# Minibinder design review: RNA 2',3'-cyclic phosphodiesterase

Target, from Methylococcaceae: MKRLFFAIWPDECTRQQCVKIANAVVPEQAHSVQAANIHVTLLFLGNIDPDKEERFKQALAAVQAPRMTLCFDKLSFWKKPGILCLTTTNPSPEIESFVEVLSKLARGLGIPIDERPFKPHVTLAKKVKNQVSLGFDPIIWHSSSFSLVESCQVSSGIVYRTVGEWKANKA

Starting minibinder, 76 residues: MSDREASPAFEAAYDAAEDAYKEGDVEALLDFASAINDPEGLEALKEEFGVDDQELDDLLDAVVDFNPELFMEDEQ

Backbone model:
Amino acid sequence: MKRLFFAIWPDECTRQQCVKIANAVVPEQAHSVQAANIHVTLLFLGNIDPDKEERFKQALAAVQAPRMTLCFDKLSFWKKPGILCLTTTNPSPEIESFVEVLSKLARGLGIPIDERPFKPHVTLAKKVKNQVSLGFDPIIWHSSSFSLVESCQVSSGIVYRTVGEWKANKA
Amino acid sequence: MSDREASPAFEAAYDAAEDAYKEGDVEALLDFASAINDPEGLEALKEEFGVDDQELDDLLDAVVDFNPELFMEDEQ
């Protein structure tokens, strides 16, 4: 069994923009997300057996990976979990449609998924106690691939391991 | 290779949170995330599952990723 989810990863420029925002706003007692772990989750799958993982990958061979553009223009504080994250005021119907493609494949394999609307976020910090306000230029996140990622718990914390990647065609 | 499997305690805590997610038990997920972020709740979860502080921090990452909409509140 592997703990799997679909995600997109930032390029280095976008990663550093996220790090810069986090460094400017993270309170003294909060814990910043490591630069290497900055990502956007597209769809959480949970514990998946090797047979379902293989069938999912086979089904994805026929799916064209889209080019994705997200605009992260809002700094959100989620009080209950103590999470500071980037969110968007400009949803993308194209990405919502792609997440629905992944969701349909998951349902076809008998994988329980959340049916609530997709709302992208980038976690910047944990153990945040109060909301933070900062004016910043929107971060434009470009992606030409998506990944199937394993969440691994190791002695130093969570490590993310890519177990599949699908790239968009040129143009 | 250098990757190790999670402890049995972490696996049990993760499975409990994932079961709540798969059952659509929104209240249980919110309570779990809130408890991890609260000193008294964190100690109760450590006692219940036998997990350490790092393991609970890692569980919070997972619980938030299950469905971030659950945690979207207008606190601003």

The site combined strands carrying target Arg3, Phe44, Asn47, Trp78 and Lys126 with loops around target Lys80 and Arg116. Binder helix 1 lay along target Arg3, Phe44 and Asn47, and helix 2 met the Lys80 loop. Helix 4 crossed the strands, while helix 5 reached target Trp78 and the Arg116 loop. All structures and changes in binding were computed, and none was confirmed by measurement. Each trial edited the parent, meaning the best design up to that point.

## The strands around target Arg3 and Phe44

Trial 1 changed Asp15 to Asn, and the variant was predicted to associate about as readily as the parent, which was kept. Asp15 had formed a salt bridge with target Arg3 and a hydrogen bond to target Asn47, whereas the neutral amide only grazed the latter. The salt bridge therefore appeared dispensable.

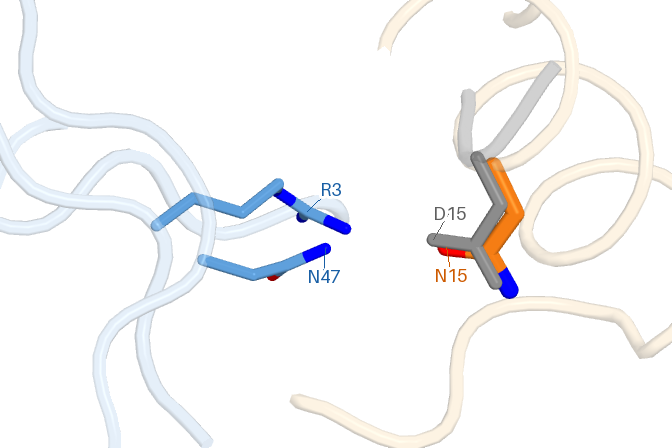
Asp15 to Asn beside target Arg3 and Asn47, with the old side chain gray, the new one orange and target residues blue. In every panel, a dashed line is a polar contact in that particular model; the description keeps to bonds found in a majority of the models.

Carrying Ala62 to Glu and Phe66 to Met, the trial 2 design was predicted to bind far more strongly and became the parent. In helix 4, Ala62 had made no lasting contact, but Glu62 reached target Ser151 with a hydrogen bond. Met66 rested against target Phe44, as the phenylalanine had. The added polar contact or the more flexible hydrophobic side chain could have helped, but neither edit was tested alone.

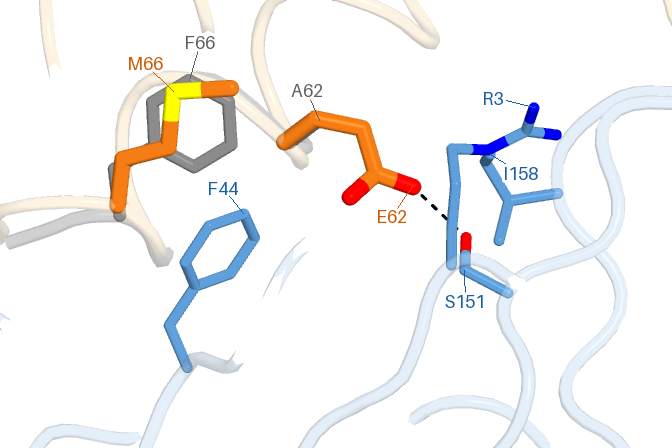
Phe66 to Met and Ala62 to Glu, with target Arg3, Phe44, Ser151 and Ile158.

Trial 3 combined Tyr14 to Ser, Glu55 to Gly and Asn67 to Tyr, giving a worse predicted binder that was dropped. Ser14 hydrogen-bonded to target Arg3 where the ring had lain against it, and position 67 made the opposite exchange at target Arg116. Position 55 stayed marginal to target Gln153. Binder Tyr21 also lost its contact with target Ile113 and its bond to the Asp114 backbone, so the cost had several possible sources.

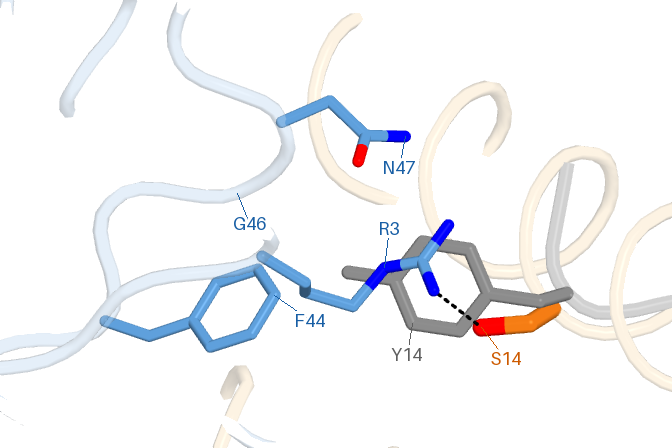
Tyr14 to Ser, with target Arg3, Phe44, Gly46 and Asn47.

When Tyr14 to Trp, Tyr21 to His and Met72 to Glu were applied in trial 4, modelled binding weakened greatly, and the parent stayed. Trp14 added contact with target Phe44. His21 gained a hydrogen bond to target Arg116 but lost target Ile113 and the bond to the Asp114 backbone. Glu72 formed a salt bridge with target Lys119 while giving up methionine's contact with target Trp78. The new interactions apparently did not repay the lost fit.

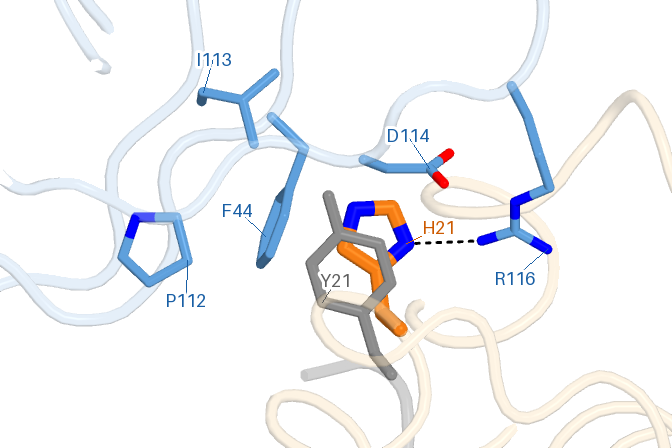
Tyr21 to His, with target Phe44, Ile113, Asp114 and Arg116.

Trial 5 made Tyr21 to His alone, and this variant, predicted to associate less readily, was set aside. The smaller ring still met target Phe44 and Asp114, but no longer reached target Ile113 or bonded to the loop backbone. Tyrosine's length and hydroxyl probably suited this spot better. The milder loss suggested that the other edits in trial 4 had added a cost of their own.

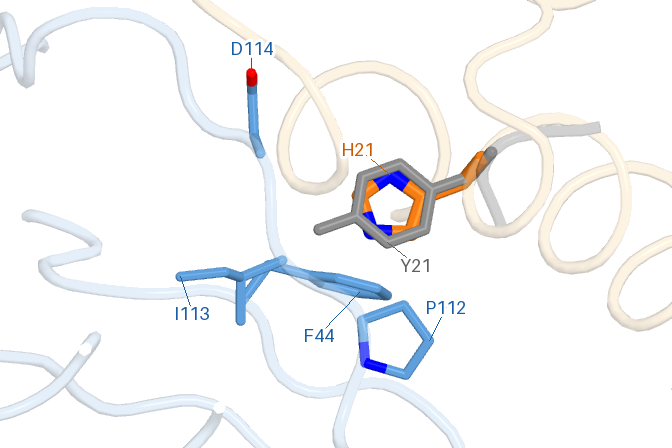
Tyr21 to His, with target Phe44, Pro112, Ile113 and Asp114.

With Tyr14 to Gln, Val26 to Asp and Ala33 to Leu, the trial 6 design was expected to be a far weaker binder and was discarded. Gln14 remained against target Arg3, Asp26 turned a glancing contact with target Arg116 into a salt bridge, and Leu33 only brushed target Lys80. Binder Asp57 and Leu60 both lost contacts with target Lys126, so a shift in the seating of helix 4 may have outweighed the new charge pairing.

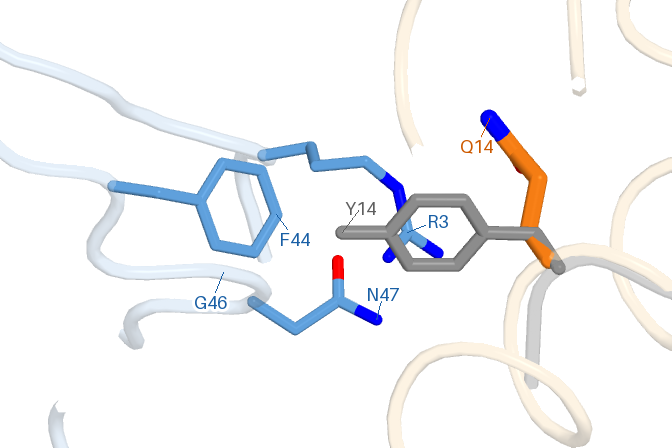
Tyr14 to Gln, with target Arg3, Phe44, Gly46 and Asn47.

## The target's Lys80 and Arg116 loops and their neighbours

Trial 7 changed Lys22 to Arg and Glu69 to Arg, yielding about as good a predicted binder as the parent, which was retained. Arg22 kept contact with target Pro112 and added a hydrogen bond to the target Asn47 backbone. Position 69 moved its backbone bond from target Lys119 to Pro117. It also exchanged one like-charge neighbour, target Asp114, for another, target Lys119, so gains and losses may have cancelled.

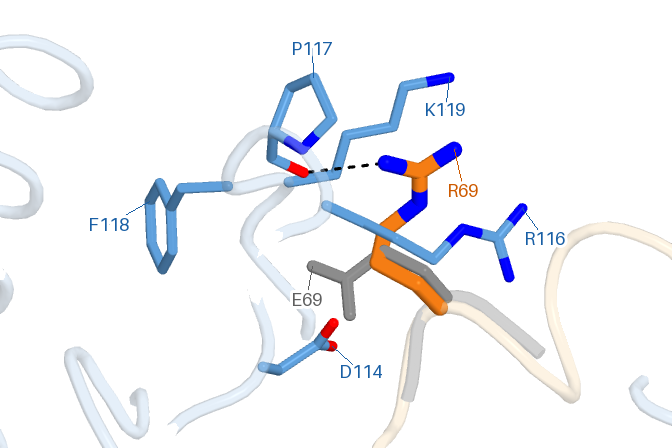
Glu69 to Arg, with target Asp114, Arg116, Pro117 and Lys119.

Applying Leu30 to Ile and Ala33 to Ser in trial 8 weakened computed binding, and neither edit was kept. Both positions had been marginal, and now Ile30 lay against target Lys80 and Ser33 against target Pro81. However, binder Asn37 and Asp57 lost hydrogen bonds to the backbones of target Lys79 and Lys126, respectively. Closer local contact may have come at the expense of fit elsewhere.

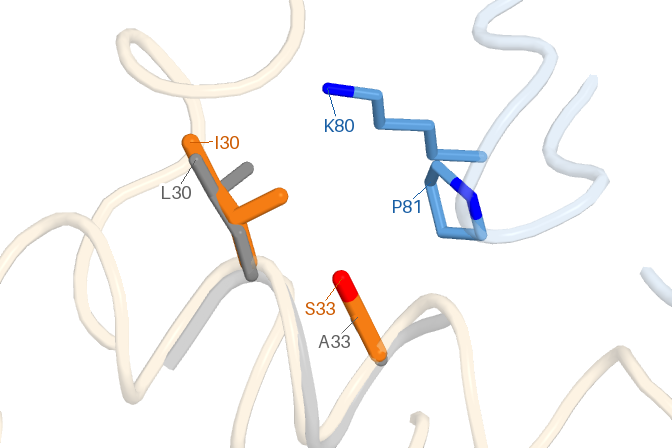
Ala33 to Ser and Leu30 to Ile, with target Lys80 and Pro81.

Trial 9 paired Tyr14 to Phe with Tyr21 to Met; the variant was predicted to associate less readily and was dropped. Phe14 extended its contacts from target Arg3 to Phe44 and Asn47. Met21, like histidine before it, missed target Ile113 and the bond to the Asp114 backbone. That repeated pattern made position 21 the likelier cause, although this trial did not isolate it.

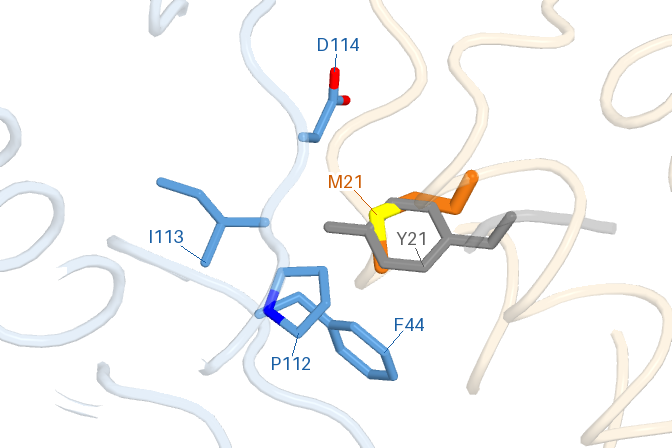
Tyr21 to Met, with target Phe44, Pro112, Ile113 and Asp114.

Carrying only Val26 to His, the trial 10 design was a stronger predicted binder and became the parent. Valine had skimmed target Arg116, and histidine merely skimmed target Asp114, so direct contact did not explain the gain. The effect may have been indirect: binder Asn67 gained a hydrogen bond to target Asp114, and binder Glu69 no longer sat close to that like charge. Binder Tyr21 lost target Ile113 here too, suggesting that this contact alone did not account for tyrosine's advantage.

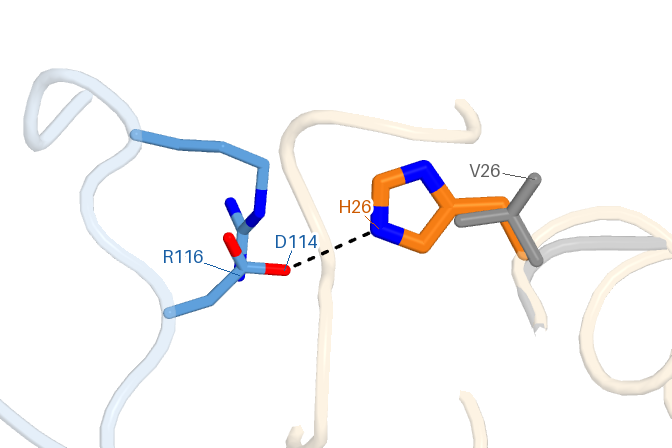
Val26 to His, with target Asp114 and Arg116.

In trial 11, the Asn67 to Gly variant was modelled as about equal to the parent and was not adopted. Removing this loop side chain erased hydrogen bonds to target Asp114 and Arg116, while binder Asp65 gained one to target His39. Either the asparagine's bonds were worth little or other contacts compensated, which cast doubt on them as the explanation for trial 10.

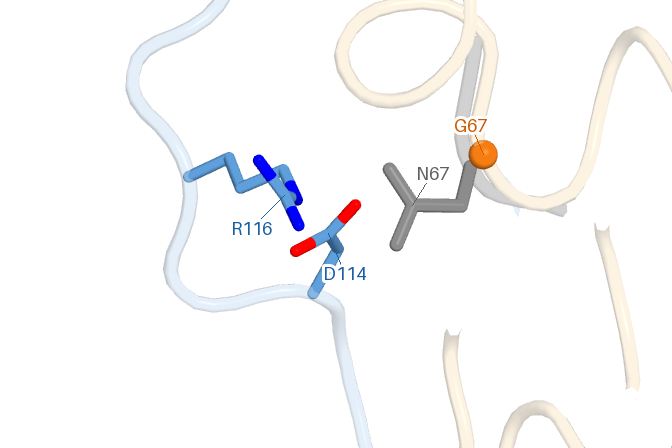
Asn67 to Gly, with target Asp114 and Arg116.

When trial 12 introduced Glu18 to Arg and Asn37 to Glu, binding was predicted to weaken sharply, and the parent stood. Glu18 had hydrogen-bonded to the side chain and backbone of target Asn47, whereas arginine turned to target Phe44 and the Leu45 backbone. Asn37 had bonded to the backbone of target Lys79 and Lys80 and rested on Pro81. Glutamate, which lacks the amide's donor group, hardly reached that loop. Either loss could have been responsible.

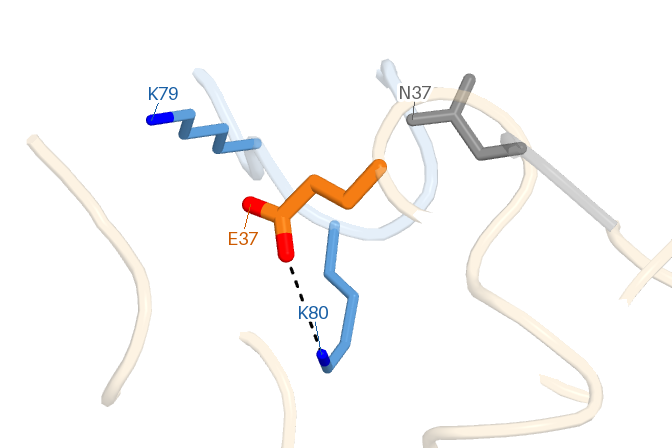
Asn37 to Glu near target Lys79 and Lys80, with the old binder overlaid on the new pose.

## Binder helix 5 and the flanks of the site

The trial 13 variant, with Tyr14 to Phe and Asp74 to Asn, was expected to associate about as readily as the parent, which remained. Phe14 again touched target Arg3, Phe44 and Asn47, while Asn74 gave up the aspartate's hold on target Lys80. This tolerance of phenylalanine supported the suspicion that Met21 had caused the loss in trial 9.

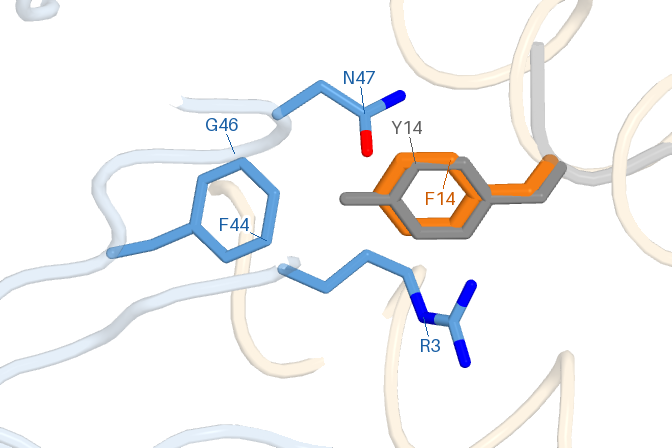
Tyr14 to Phe, with target Arg3, Phe44, Gly46 and Asn47.

Carrying Leu30 to Ala and Ser34 to Glu, the trial 14 binder was predicted to be little different and was not taken forward. Ala30 lost leucine's faint contact with target Lys80, while the longer Glu34 settled against that lysine without forming a salt bridge. One peripheral contact seemed to have replaced another.

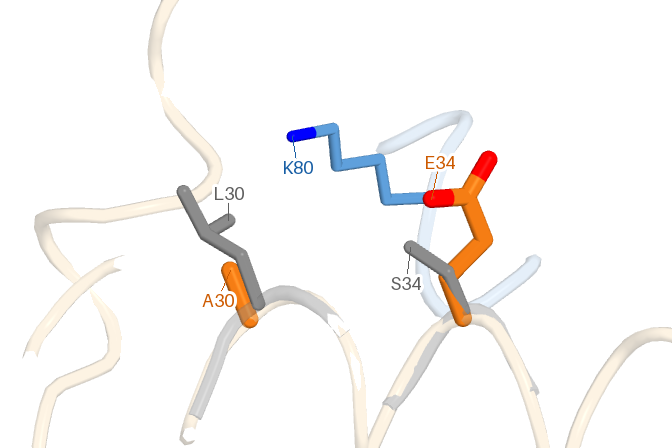
Ser34 to Glu and Leu30 to Ala, with target Lys80.

Trial 15 made Asp58 to Ala and Met72 to Arg, giving about as good a computed binder and leaving the parent in place. Ala58 kept target Ile158 but lost target Gln153 and Gly157. Arg72 preserved methionine's contacts with target Trp78 and Lys119 and bonded to the latter's backbone. Its long aliphatic stem may have stood in for methionine in a way that glutamate had not in trial 4.

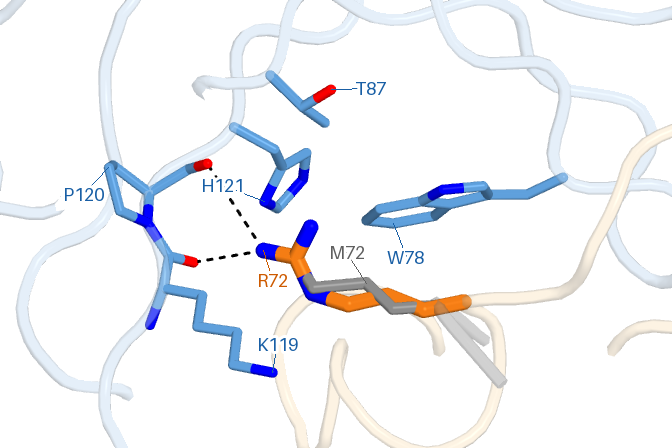
Met72 to Arg, with target Trp78, Lys119, Pro120 and His121.

When Ser34 to Glu, Glu69 to Arg and Leu70 to Val were applied in trial 16, predicted binding strengthened, and this design became the parent. Glu34 again lay against target Lys80. Arg69 gave up a salt bridge with target Arg116 and bonded to the target Pro117 backbone, despite nearby positive charges. Val70 grazed target Arg116, where leucine had made no stable contact. The first two edits had appeared in neutral trials with other partners and the third was never tested alone, so the gain could be assigned only to the combination.

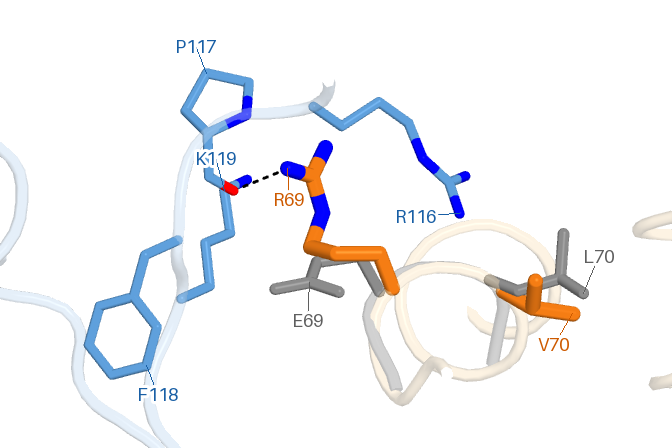
Glu69 to Arg and Leu70 to Val, with target Arg116, Pro117, Phe118 and Lys119.

Trial 17 isolated Tyr14 to Phe, and the variant was predicted to associate about as readily as the parent, so tyrosine stayed. The ring kept target Arg3 and added target Phe44 and Asn47, while binder Glu62 gained a salt bridge with target Arg3. The hydroxyl appeared unnecessary, and the extra contacts brought no evident benefit.

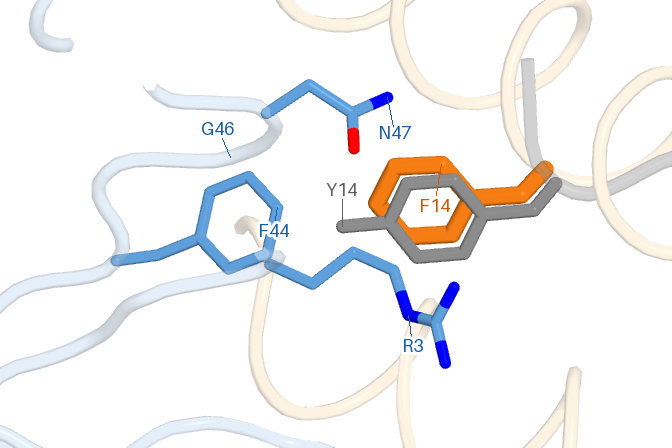
Tyr14 to Phe, with target Arg3, Phe44, Gly46 and Asn47.

## The whole interface

The best design came from trial 16 and was predicted to bind far better than the start, with a confidently modelled interface. It carried Val26 to His, Ser34 to Glu, Ala62 to Glu, Phe66 to Met, Glu69 to Arg and Leu70 to Val.

Final sequence: MSDREASPAFEAAYDAAEDAYKEGDHEALLDFAEAINDPEGLEALKEEFGVDDQELDDLLDEVVDMNPRVFMEDEQ

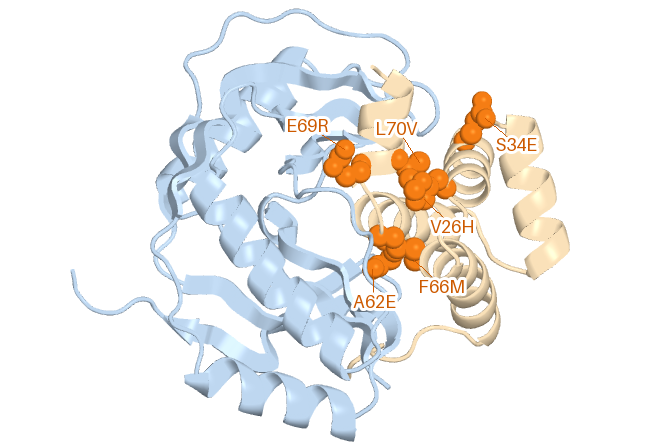
The final complex, with the target pale blue, the binder pale orange and side chains that differ from the start as orange spheres.

The predictions favored a hydrophobic centre bordered by well-placed polar groups. Binder Leu60, Val64, Pro68 and Phe71 covered the patch around target Trp78 and Ile83, binder Asp57 and Asp61 paired with target Lys126, and binder Asp65 bonded to target His39, Thr41 and His121. These positions were never edited, so their importance was inferred from contacts alone.

Among the edited binder positions, the predictions favored tyrosine at 21 against target Phe44, histidine at 26, Glu62 together with Met66, and Glu34, Arg69 and Val70 as a set. Less directly, they supported Tyr or Phe at 14, glutamate at 18 for target Asn47, asparagine at 37 for the target Lys80 backbone, and a side chain at 72 long enough to lie on target Trp78. They argued against His or Met at 21, against disrupting the hydrogen bonds of Glu18 and Asn37 together, and against trading existing fit for extra salt bridges, which appeared in several designs predicted to bind more weakly.